# Substitutions in a nanobody directed at a DUF7674 protein

The starting design is a nanobody (VHH) modelled against a mostly helical surface of a DUF7674 domain-containing protein from Neisseriaceae. All structures and binding outcomes here are predicted, and none is measured.

Target sequence: MNYDQFLNKIKGISLISLSIDKFISEWGDDLPVMLFGEIGKTIVNNLSNFSINECNDIFAYIEEGMLSGEELLKNCIATGLLESMYNSSQKENNWLNINNMLDPLSRQYVDEWINIGE

Starting design: QLQLQESGPGLVKPSETLSLTCTVSGGSVGSGFATWSWIRQPPGKGLEWIGHIYHGGITEYNPSLKNRVTISVDTSKNQFSLKLSSVTAADTAVYYCARSRFVRGEDESRGQGTLVTVSS

In silico complex, binder last:
């Protein structure tokens, strides 16, 4: 899976597509890791607003990107999206919910990142 | 304990290249989870993000500065650097290096800052 394929998949979710469009209108399209940080923040801040199918798709796309993504995509998901999800979930007090939805590779990254920062 | 220290010339002539180095101690600049940033504050103005470099070597730059900025890492010296080309008086600022995480909101660690004046 490459960067564009992931974006095309996740933009199928309207709240995420709107957030991506807003970021690009403000910052341009040459900040891929920061864009993925915005996606992670959007997921956390709107967690209760996604349907169960949308949640399943979101977290499945994240894990697929971590498993079989190209290097750019893996870096964007790990450093941008997953780290942003952790930080935003601390402010929203919903980390337990987010953590329970993460699949194994994604959860392992966040656990390792938390332990280094603590 | 992670510590960052800026170094470089305090005076740069217009049209030349501003070159700064950040020396990292108490941690590795090559860490797989680290993001390294340059920030500046012009006199009497707010902080301006210049750019950063992620693990794996991906760089992202402020769109307003993108054509003039290069950030790089030297793992053998445990340093990362800023080059800002074609400077003008508008580039006069206090420059900070940081271990930054836009993901965590604010910088986790920031240097003391170094004033760079652009003057004839």
């Amino acid at each position: 899976m490459n960067y564009d394929q992931f974006l095309n998949k996740i933009k199928g979710i309207s709240l995420i597509s709107l957030s991506i469009d807003k970021f690009i209108s403000e910052w341009g399209d040459d900040l891929p890791v920061m864009l993925f940080g915005e996606i992670g923040k959007t997921i956390v801040n709107n967690l209760s607003n996604f349907s169960i199918n949308e949640c399943n798709d979101i977290f499945a796309y994240i894990e697929e990107g971590m498993l079989s993504g190209e290097e750019l995509l893996k870096n964007c998901i790990a450093t941008g999206l997953l780290e942003s999800m952790y930080n935003s979930s601390q402010k929203e007090n919903n980390w337990l919910n987010i953590n329970n939805m993460l699949d194994p590779l994604s959860r392992q990254y966040v656990d390792e990142w938390i332990n280094i920062g603590e | 304990q992670l510590q960052l220290q800026e170094s470089g010339p305090g005076l740069v002539k217009p049209s030349e290249t501003l070159s700064l180095t950040c020396t990292v101690s108490g941690g590795s600049v090559g860490s797989g989870f680290a993001t390294w940033s340059w920030i500046r504050q012009p006199p009497g103005k707010g902080l301006e993000w210049i750019g950063h470099i992620y693990h794996g070597g991906i760089t992202e730059y402020n769109p307003s500065l993108k054509n003039r900025v290069t950030i790089s890492v030297d793992t053998s010296k445990n340093q990362f650097s800023l080059k800002l080309s074609s400077v003008t008086a508008a580039d006069t600022a206090v420059y900070y290096c940081a271990r930054s995480r836009f993901v965590r909101g604010e910088d986790e660690s920031r240097g003391q800052g170094t004033l760079v004046t652009v003057s004839s």

Residues are numbered sequentially along each chain, without an antibody numbering scheme. In the binder's CDR2, H52, Y54, H55, I58 and E60 cover target L31, V33, M34, N75 and T79. F33 in CDR1 lies against target Y109, W113 and I116, while R101 and V103 in CDR3 reach target W113 and G80, respectively. The framework also takes part: W49 and P63 meet a patch formed by target W27, L31 and M34, and K66 makes a salt bridge with target D30.

Each round makes one substitution in the binder and compares it with the baseline, the best design so far.

## Round 1: E60→A

Alanine replaces the CDR2 glutamate, which rests against target L31 and V33 and hydrogen-bonds to the backbone of target V33 and M34. Predicted binding is far weaker, and the starting design remains the baseline. The variant cannot be placed reliably on the target, probably because alanine has no side-chain group to accept those hydrogen bonds.

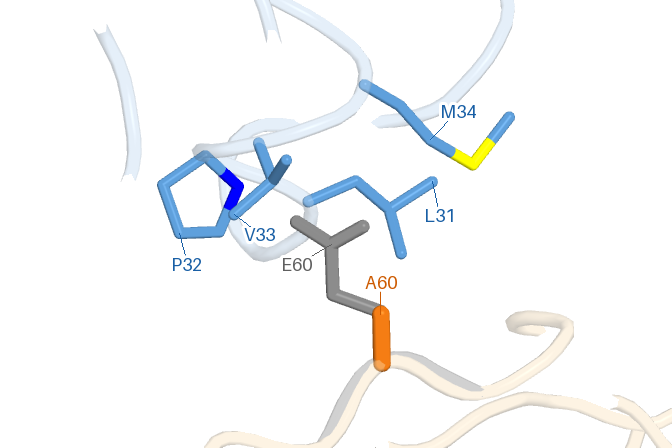
E60→A is overlaid on the baseline pose, with the old side chain in gray, the new one in orange and target L31, P32, V33 and M34 in blue. In every panel, a dashed line is a polar contact in that particular model; only those that persist from model to model count as bonds in the text.

## Round 2: Y54→M

Y54 in CDR2, which contacts target V33 and T79, becomes methionine. The substitution is predicted to be tolerated, with no clear gain, and is not kept. Methionine still meets target V33 but no longer T79, suggesting that a flexible nonpolar chain can stand in for the aromatic ring.

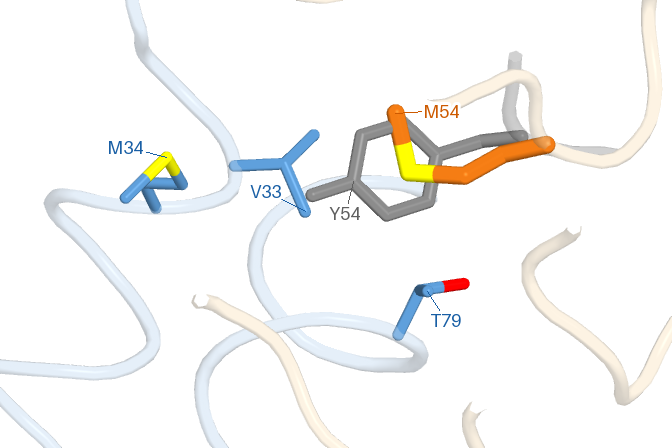
Y54→M is shown with target V33, M34 and T79.

## Round 3: E60→I

Isoleucine takes the place of binder E60, beside target L31 and the V33–M34 backbone. The predicted effect is strongly negative, so glutamate stays. No dependable binding orientation emerges. Isoleucine offers more nonpolar surface than alanine, but this apparently cannot replace the hydrogen bonds.

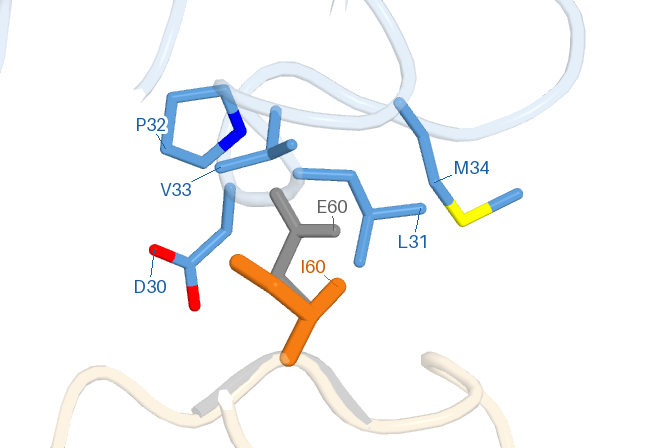
E60→I is superimposed on the baseline pose beside target D30 through M34.

## Round 4: E60→W

The same glutamate, with its hydrogen bonds to target V33 and M34, is exchanged for tryptophan. This is predicted to be highly damaging, and the baseline is unchanged. The binder's placement becomes uncertain. The indole ring cannot accept hydrogen bonds as a carboxylate does, and it may also be too bulky here.

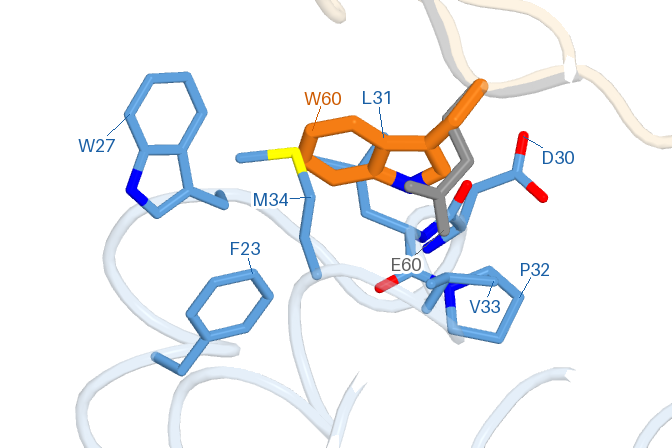
W60 from E60→W is laid onto the baseline pose near target F23, W27 and D30 through M34.

## Round 5: A34→Y

A34 in the binder's CDR1 has no consistent contact with the target and is changed to tyrosine. Predicted binding is stronger, and the variant becomes the baseline. The tyrosine only grazes target I116 and G117, while binder I58 gains a contact with target V33. Such light contact hardly explains the improvement, and the larger residue may instead help position the binder's loops.

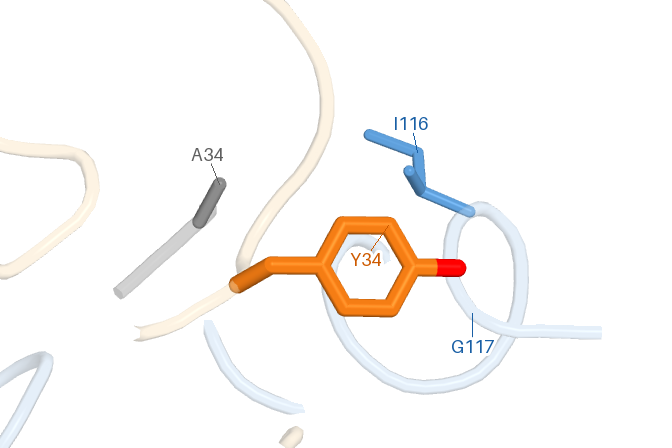
A34→Y is shown beside target I116 and G117.

## Round 6: R104→G

Glycine replaces R104 in CDR3, which only brushes target W27 and M34. Predicted binding is essentially unchanged, and arginine is retained. Glycine makes no lasting contact with the target, implying that the arginine contributes little net benefit in this baseline.

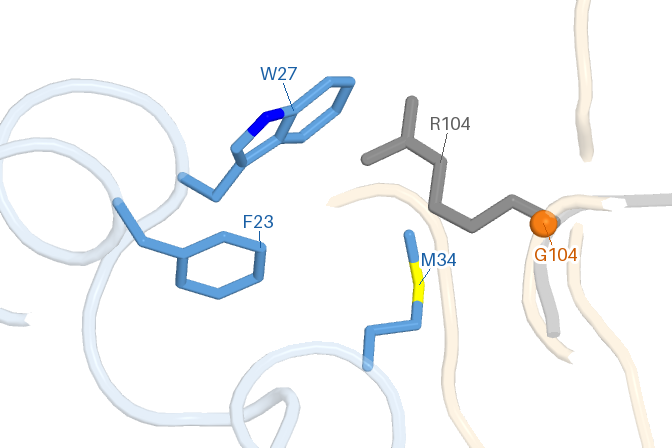
R104→G appears with target F23, W27 and M34.

## Round 7: Y54→Q

Binder Y54, lying against target V33 and T79, becomes glutamine. The predicted effect is negative, and the substitution is dropped. Glutamine keeps the V33 contact and hydrogen-bonds to target N75 and T79. Binder F102 and V103 gain contacts with target E83 and V33, but binder H55 loses its hydrogen bond to target T79 and binder I58 leaves target V33. The new hydrogen bonds may not repay the cost of stripping water from a polar amide.

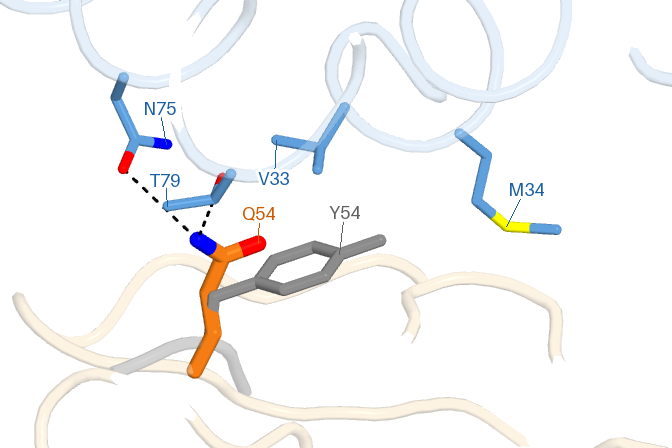
Y54→Q is drawn among target V33, M34, N75 and T79.

## Round 8: E60→I

Isoleucine is now placed at binder position 60 with Y34 present. Here the glutamate contacts target L31 through M34 and keeps its hydrogen bonds to the backbone. Predicted binding is again far weaker, and the baseline stands. The complex has no reliable geometry, so Y34 does not appear to compensate for the missing carboxylate.

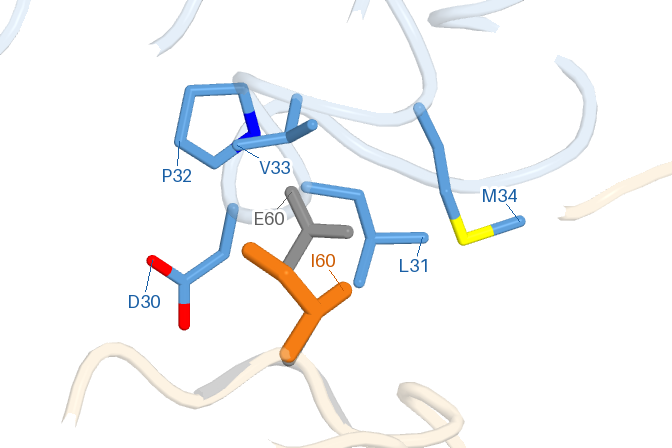
E60→I is overlaid on the baseline pose alongside target D30 through M34.

## Round 9: Y54→V

Valine replaces binder Y54 at its contact with target V33 and T79. The substitution is predicted to be advantageous and joins Y34 in the baseline. Valine preserves both contacts, while binder F102 reaches target E83 and binder V103 reaches target V33. Those CDR3 gains also occur with glutamine, but here they come without losses in CDR2. A compact nonpolar group seems to fit best, holding the T79 contact that methionine gives up.

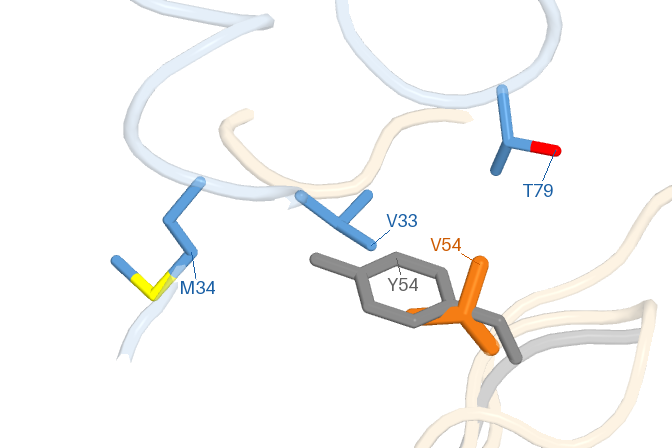
Y54→V is shown next to target V33, M34 and T79.

## Round 10: R104→L

Leucine replaces binder R104, which in the current baseline lies along target M34 and G37 and forms a salt bridge with target E38. The predicted effect is positive, and L104 is carried forward. Leucine gives up the salt bridge but keeps the M34 and G37 contacts. Binder F102 trades target W113 for S84, and binder W49 loses target L31. A plausible reading is that covering this nonpolar stretch of helix is worth more than the ion pair.

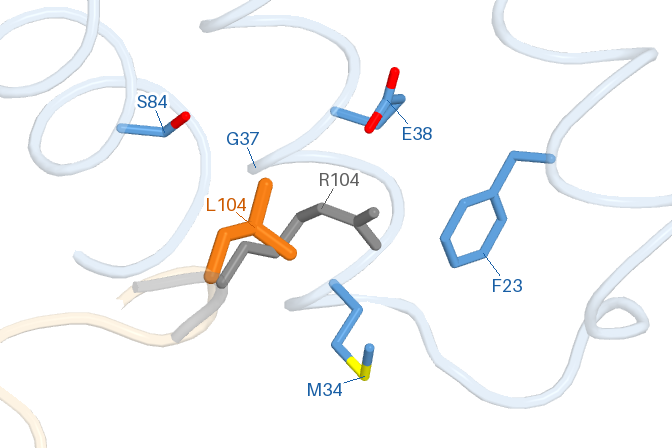
R104→L is shown with target F23, M34, G37, E38 and S84.

## Round 11: R101→V

R101 in CDR3 rests against target W113 and G117 and hydrogen-bonds to the W113 backbone. Changing it to valine makes predicted binding much weaker, so arginine stays. Valine has no persistent target contact, and the binder shifts. Binder Y34 and W49 gain contacts with target I116 and L31, but binder F33, H55 and I58 lose target W113, T79 and V33, respectively. The long arginine probably anchors the binder's orientation.

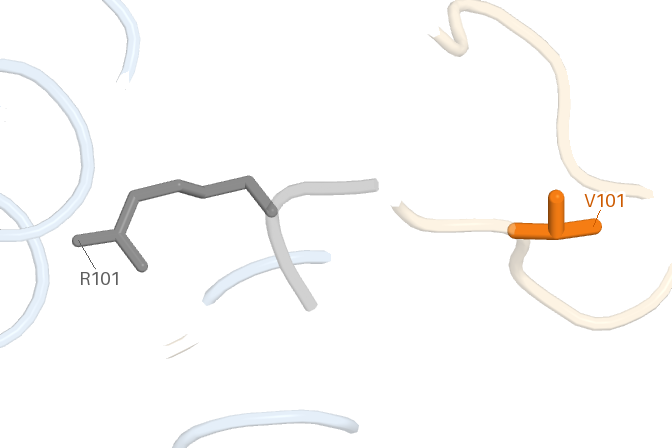
R101→V is shown with the baseline binder overlaid on the new pose and no target residue near enough to draw.

## Round 12: L104→D

Aspartate is substituted for binder L104, which covers target M34 and G37. This is predicted to be damaging, and leucine is kept. Aspartate only skims target G37 and S84. Binder F102 moves from target S84 back to W113, and binder P63 loses target L31. A short, charged side chain likely covers M34 poorly and may be repelled by nearby target E38.

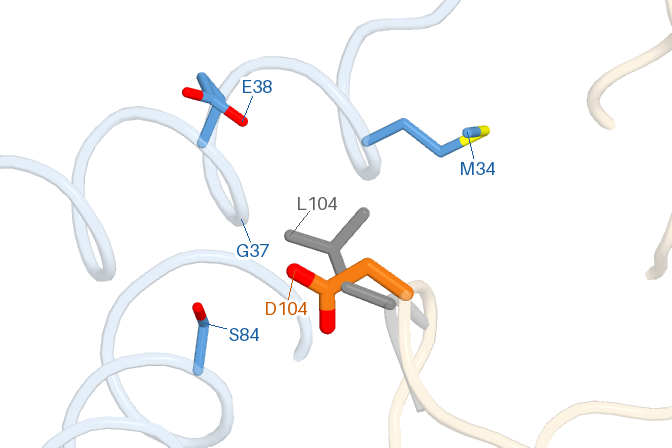
L104→D appears beside target M34, G37, E38 and S84.

## Round 13: H55→S

H55 in CDR2, now resting against target T79, becomes serine. The predicted effect is neutral, and the baseline keeps histidine. Serine makes only glancing contact with target N75 and T79, while binder R101 gains a backbone hydrogen bond to target W113. Either the histidine ring matters little or that gain offsets its loss.

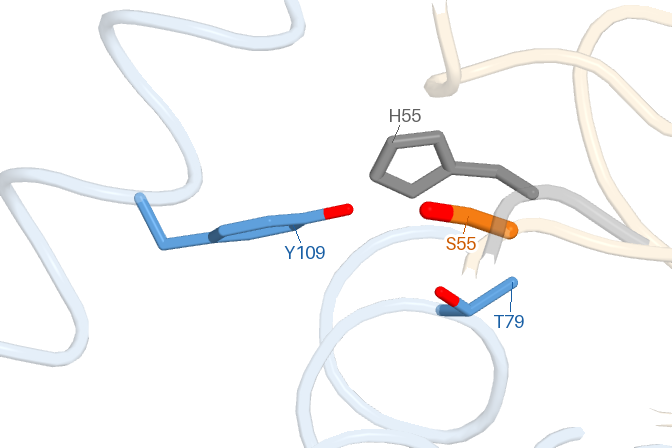
H55→S is drawn with target T79 and Y109.

## Round 14: V103→T

Threonine replaces V103 in CDR3, which sits against target V33 and M34. Predicted binding is weaker, so valine remains. Threonine keeps V33 and hydrogen-bonds to the backbone of target T79, but it loses M34. Neighbouring binder F102 leaves target E83 and S84 for W113. Because valine and threonine have nearly the same shape, the polar hydroxyl is the likely cause, perhaps by drawing the loop out of position.

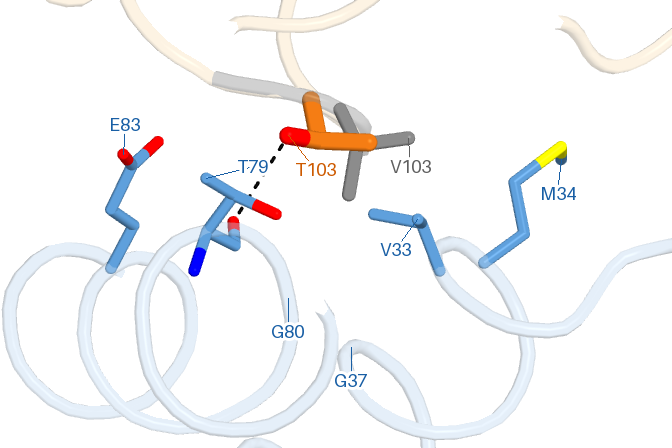
V103→T is shown among target V33, M34, G37, T79, G80 and E83.

## Round 15: E60→K

Lysine reverses the charge of binder E60, which contacts target L31, P32 and V33 and hydrogen-bonds to the V33–M34 backbone. The substitution is predicted to be severely damaging and is set aside. No well-defined complex results. These target residues lie at the start of a helix, where free backbone NH groups would be expected to favor a carboxylate over a positively charged donor.

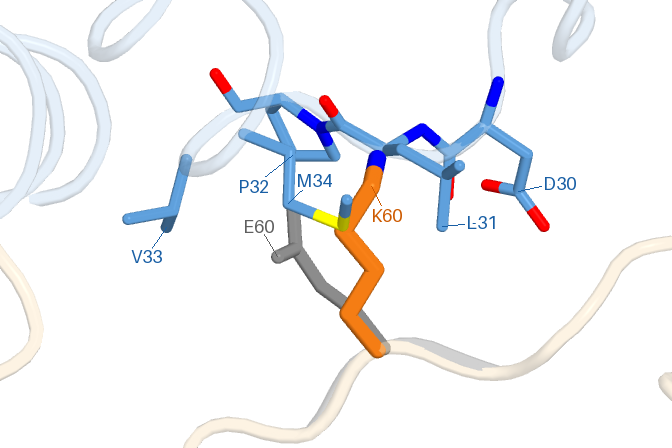
E60→K is superimposed on the baseline pose next to target D30 through M34.

## Round 16: R101→N

Asparagine replaces binder R101, the residue that contacts target W113 and G117 and bonds to the W113 backbone. The predicted effect is strongly negative, and the baseline is retained. The binder shifts, leaving asparagine in faint contact with target S84, N87 and K91. Binder F102 moves from target E83 to V33 and T79, and binder W49 regains target L31, while binder I58 and E60 lose target V33 and P32. Together with the valine result, this suggests that the position needs reach as well as a hydrogen-bond donor.

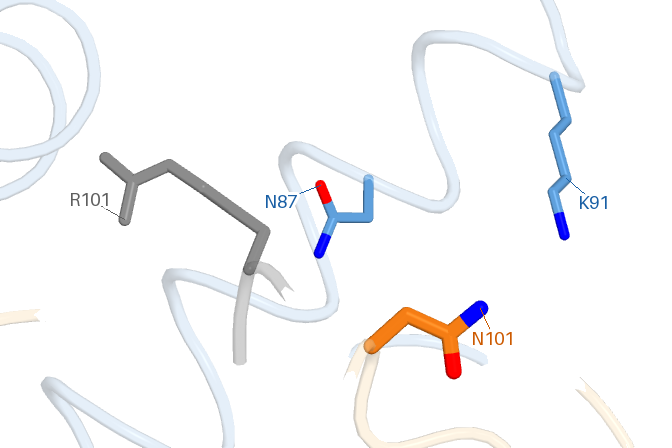
R101→N is shown near target N87 and K91, with the baseline binder overlaid on the new pose.

## Round 17: L104→W

Binder L104, in contact with target M34 and G37, is enlarged to tryptophan. Predicted binding is weaker, and leucine stays. Tryptophan keeps both contacts, reaches target F23 and hydrogen-bonds to the M34 backbone. These contacts do not explain the decline, although fitting the large ring may strain the loop.

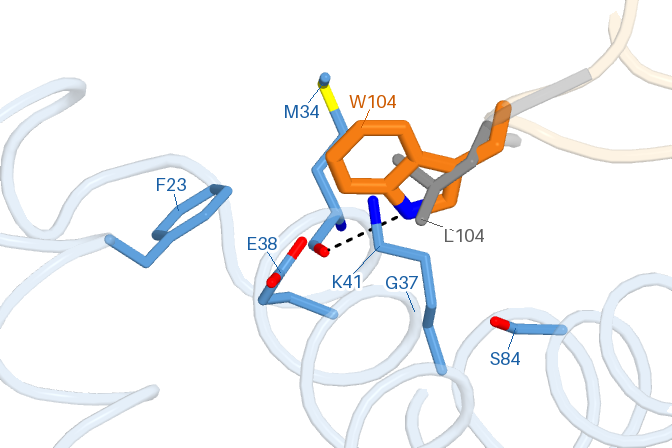
L104→W is drawn with target F23, M34, G37, E38, K41 and S84.

## Round 18: F33→Y

Tyrosine replaces F33 in the binder's CDR1, which lies against target Y109, E112, W113 and I116 and makes a backbone hydrogen bond to W113. The substitution is predicted to be tolerated without benefit and is not adopted. Tyrosine retains Y109, W113 and I116 but loses E112 and the hydrogen bond, and binder L104 loses target M34. The shared aromatic ring probably supplies most of what this position contributes.

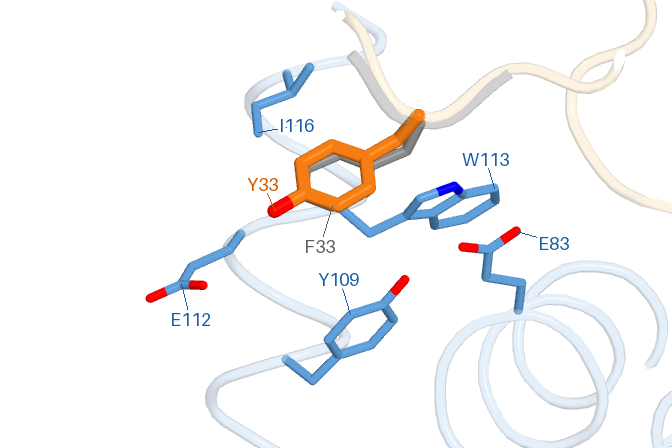
F33→Y is shown with target E83, Y109, E112, W113 and I116.

## The final design and what the target favors

The best design overall is the baseline set in round 10, carrying A34→Y, Y54→V and R104→L. Its predicted binding is far stronger than that of the starting design, and its interface is modelled with confidence.

Final design: QLQLQESGPGLVKPSETLSLTCTVSGGSVGSGFYTWSWIRQPPGKGLEWIGHIVHGGITEYNPSLKNRVTISVDTSKNQFSLKLSSVTAADTAVYYCARSRFVLGEDESRGQGTLVTVSS

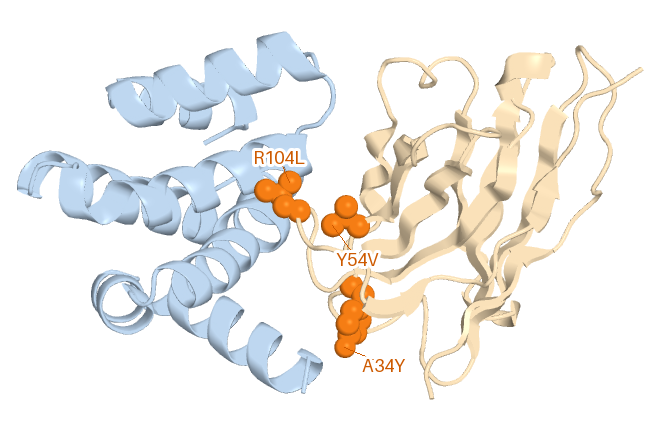
The whole final complex is shown with the target in pale blue, the binder in pale orange and the side chains that differ from the start as orange spheres.

Above all, the predictions favor keeping the binder's polar anchors to the target backbone. E60 presents a carboxylate to target V33 and M34, and R101 extends a long hydrogen-bond donor to target W113. Every replacement tried at either position is predicted to be highly damaging.

Around target V33, M34, G37 and T79, the predictions favor nonpolar side chains of modest size, as in binder V54, V103 and L104. They argue against glutamine at 54, threonine at 103, and aspartate or tryptophan at 104, even though several of these add hydrogen bonds.

In CDR1, either phenylalanine or tyrosine at binder position 33 suits the target's Y109, W113 and I116 patch, and tyrosine is preferred to alanine at 34. Binder position 55 accepts serine as well as histidine. Binder W49, H52, I58, P63, K66 and F102 complete the modelled interface, but their side-chain preferences remain untested.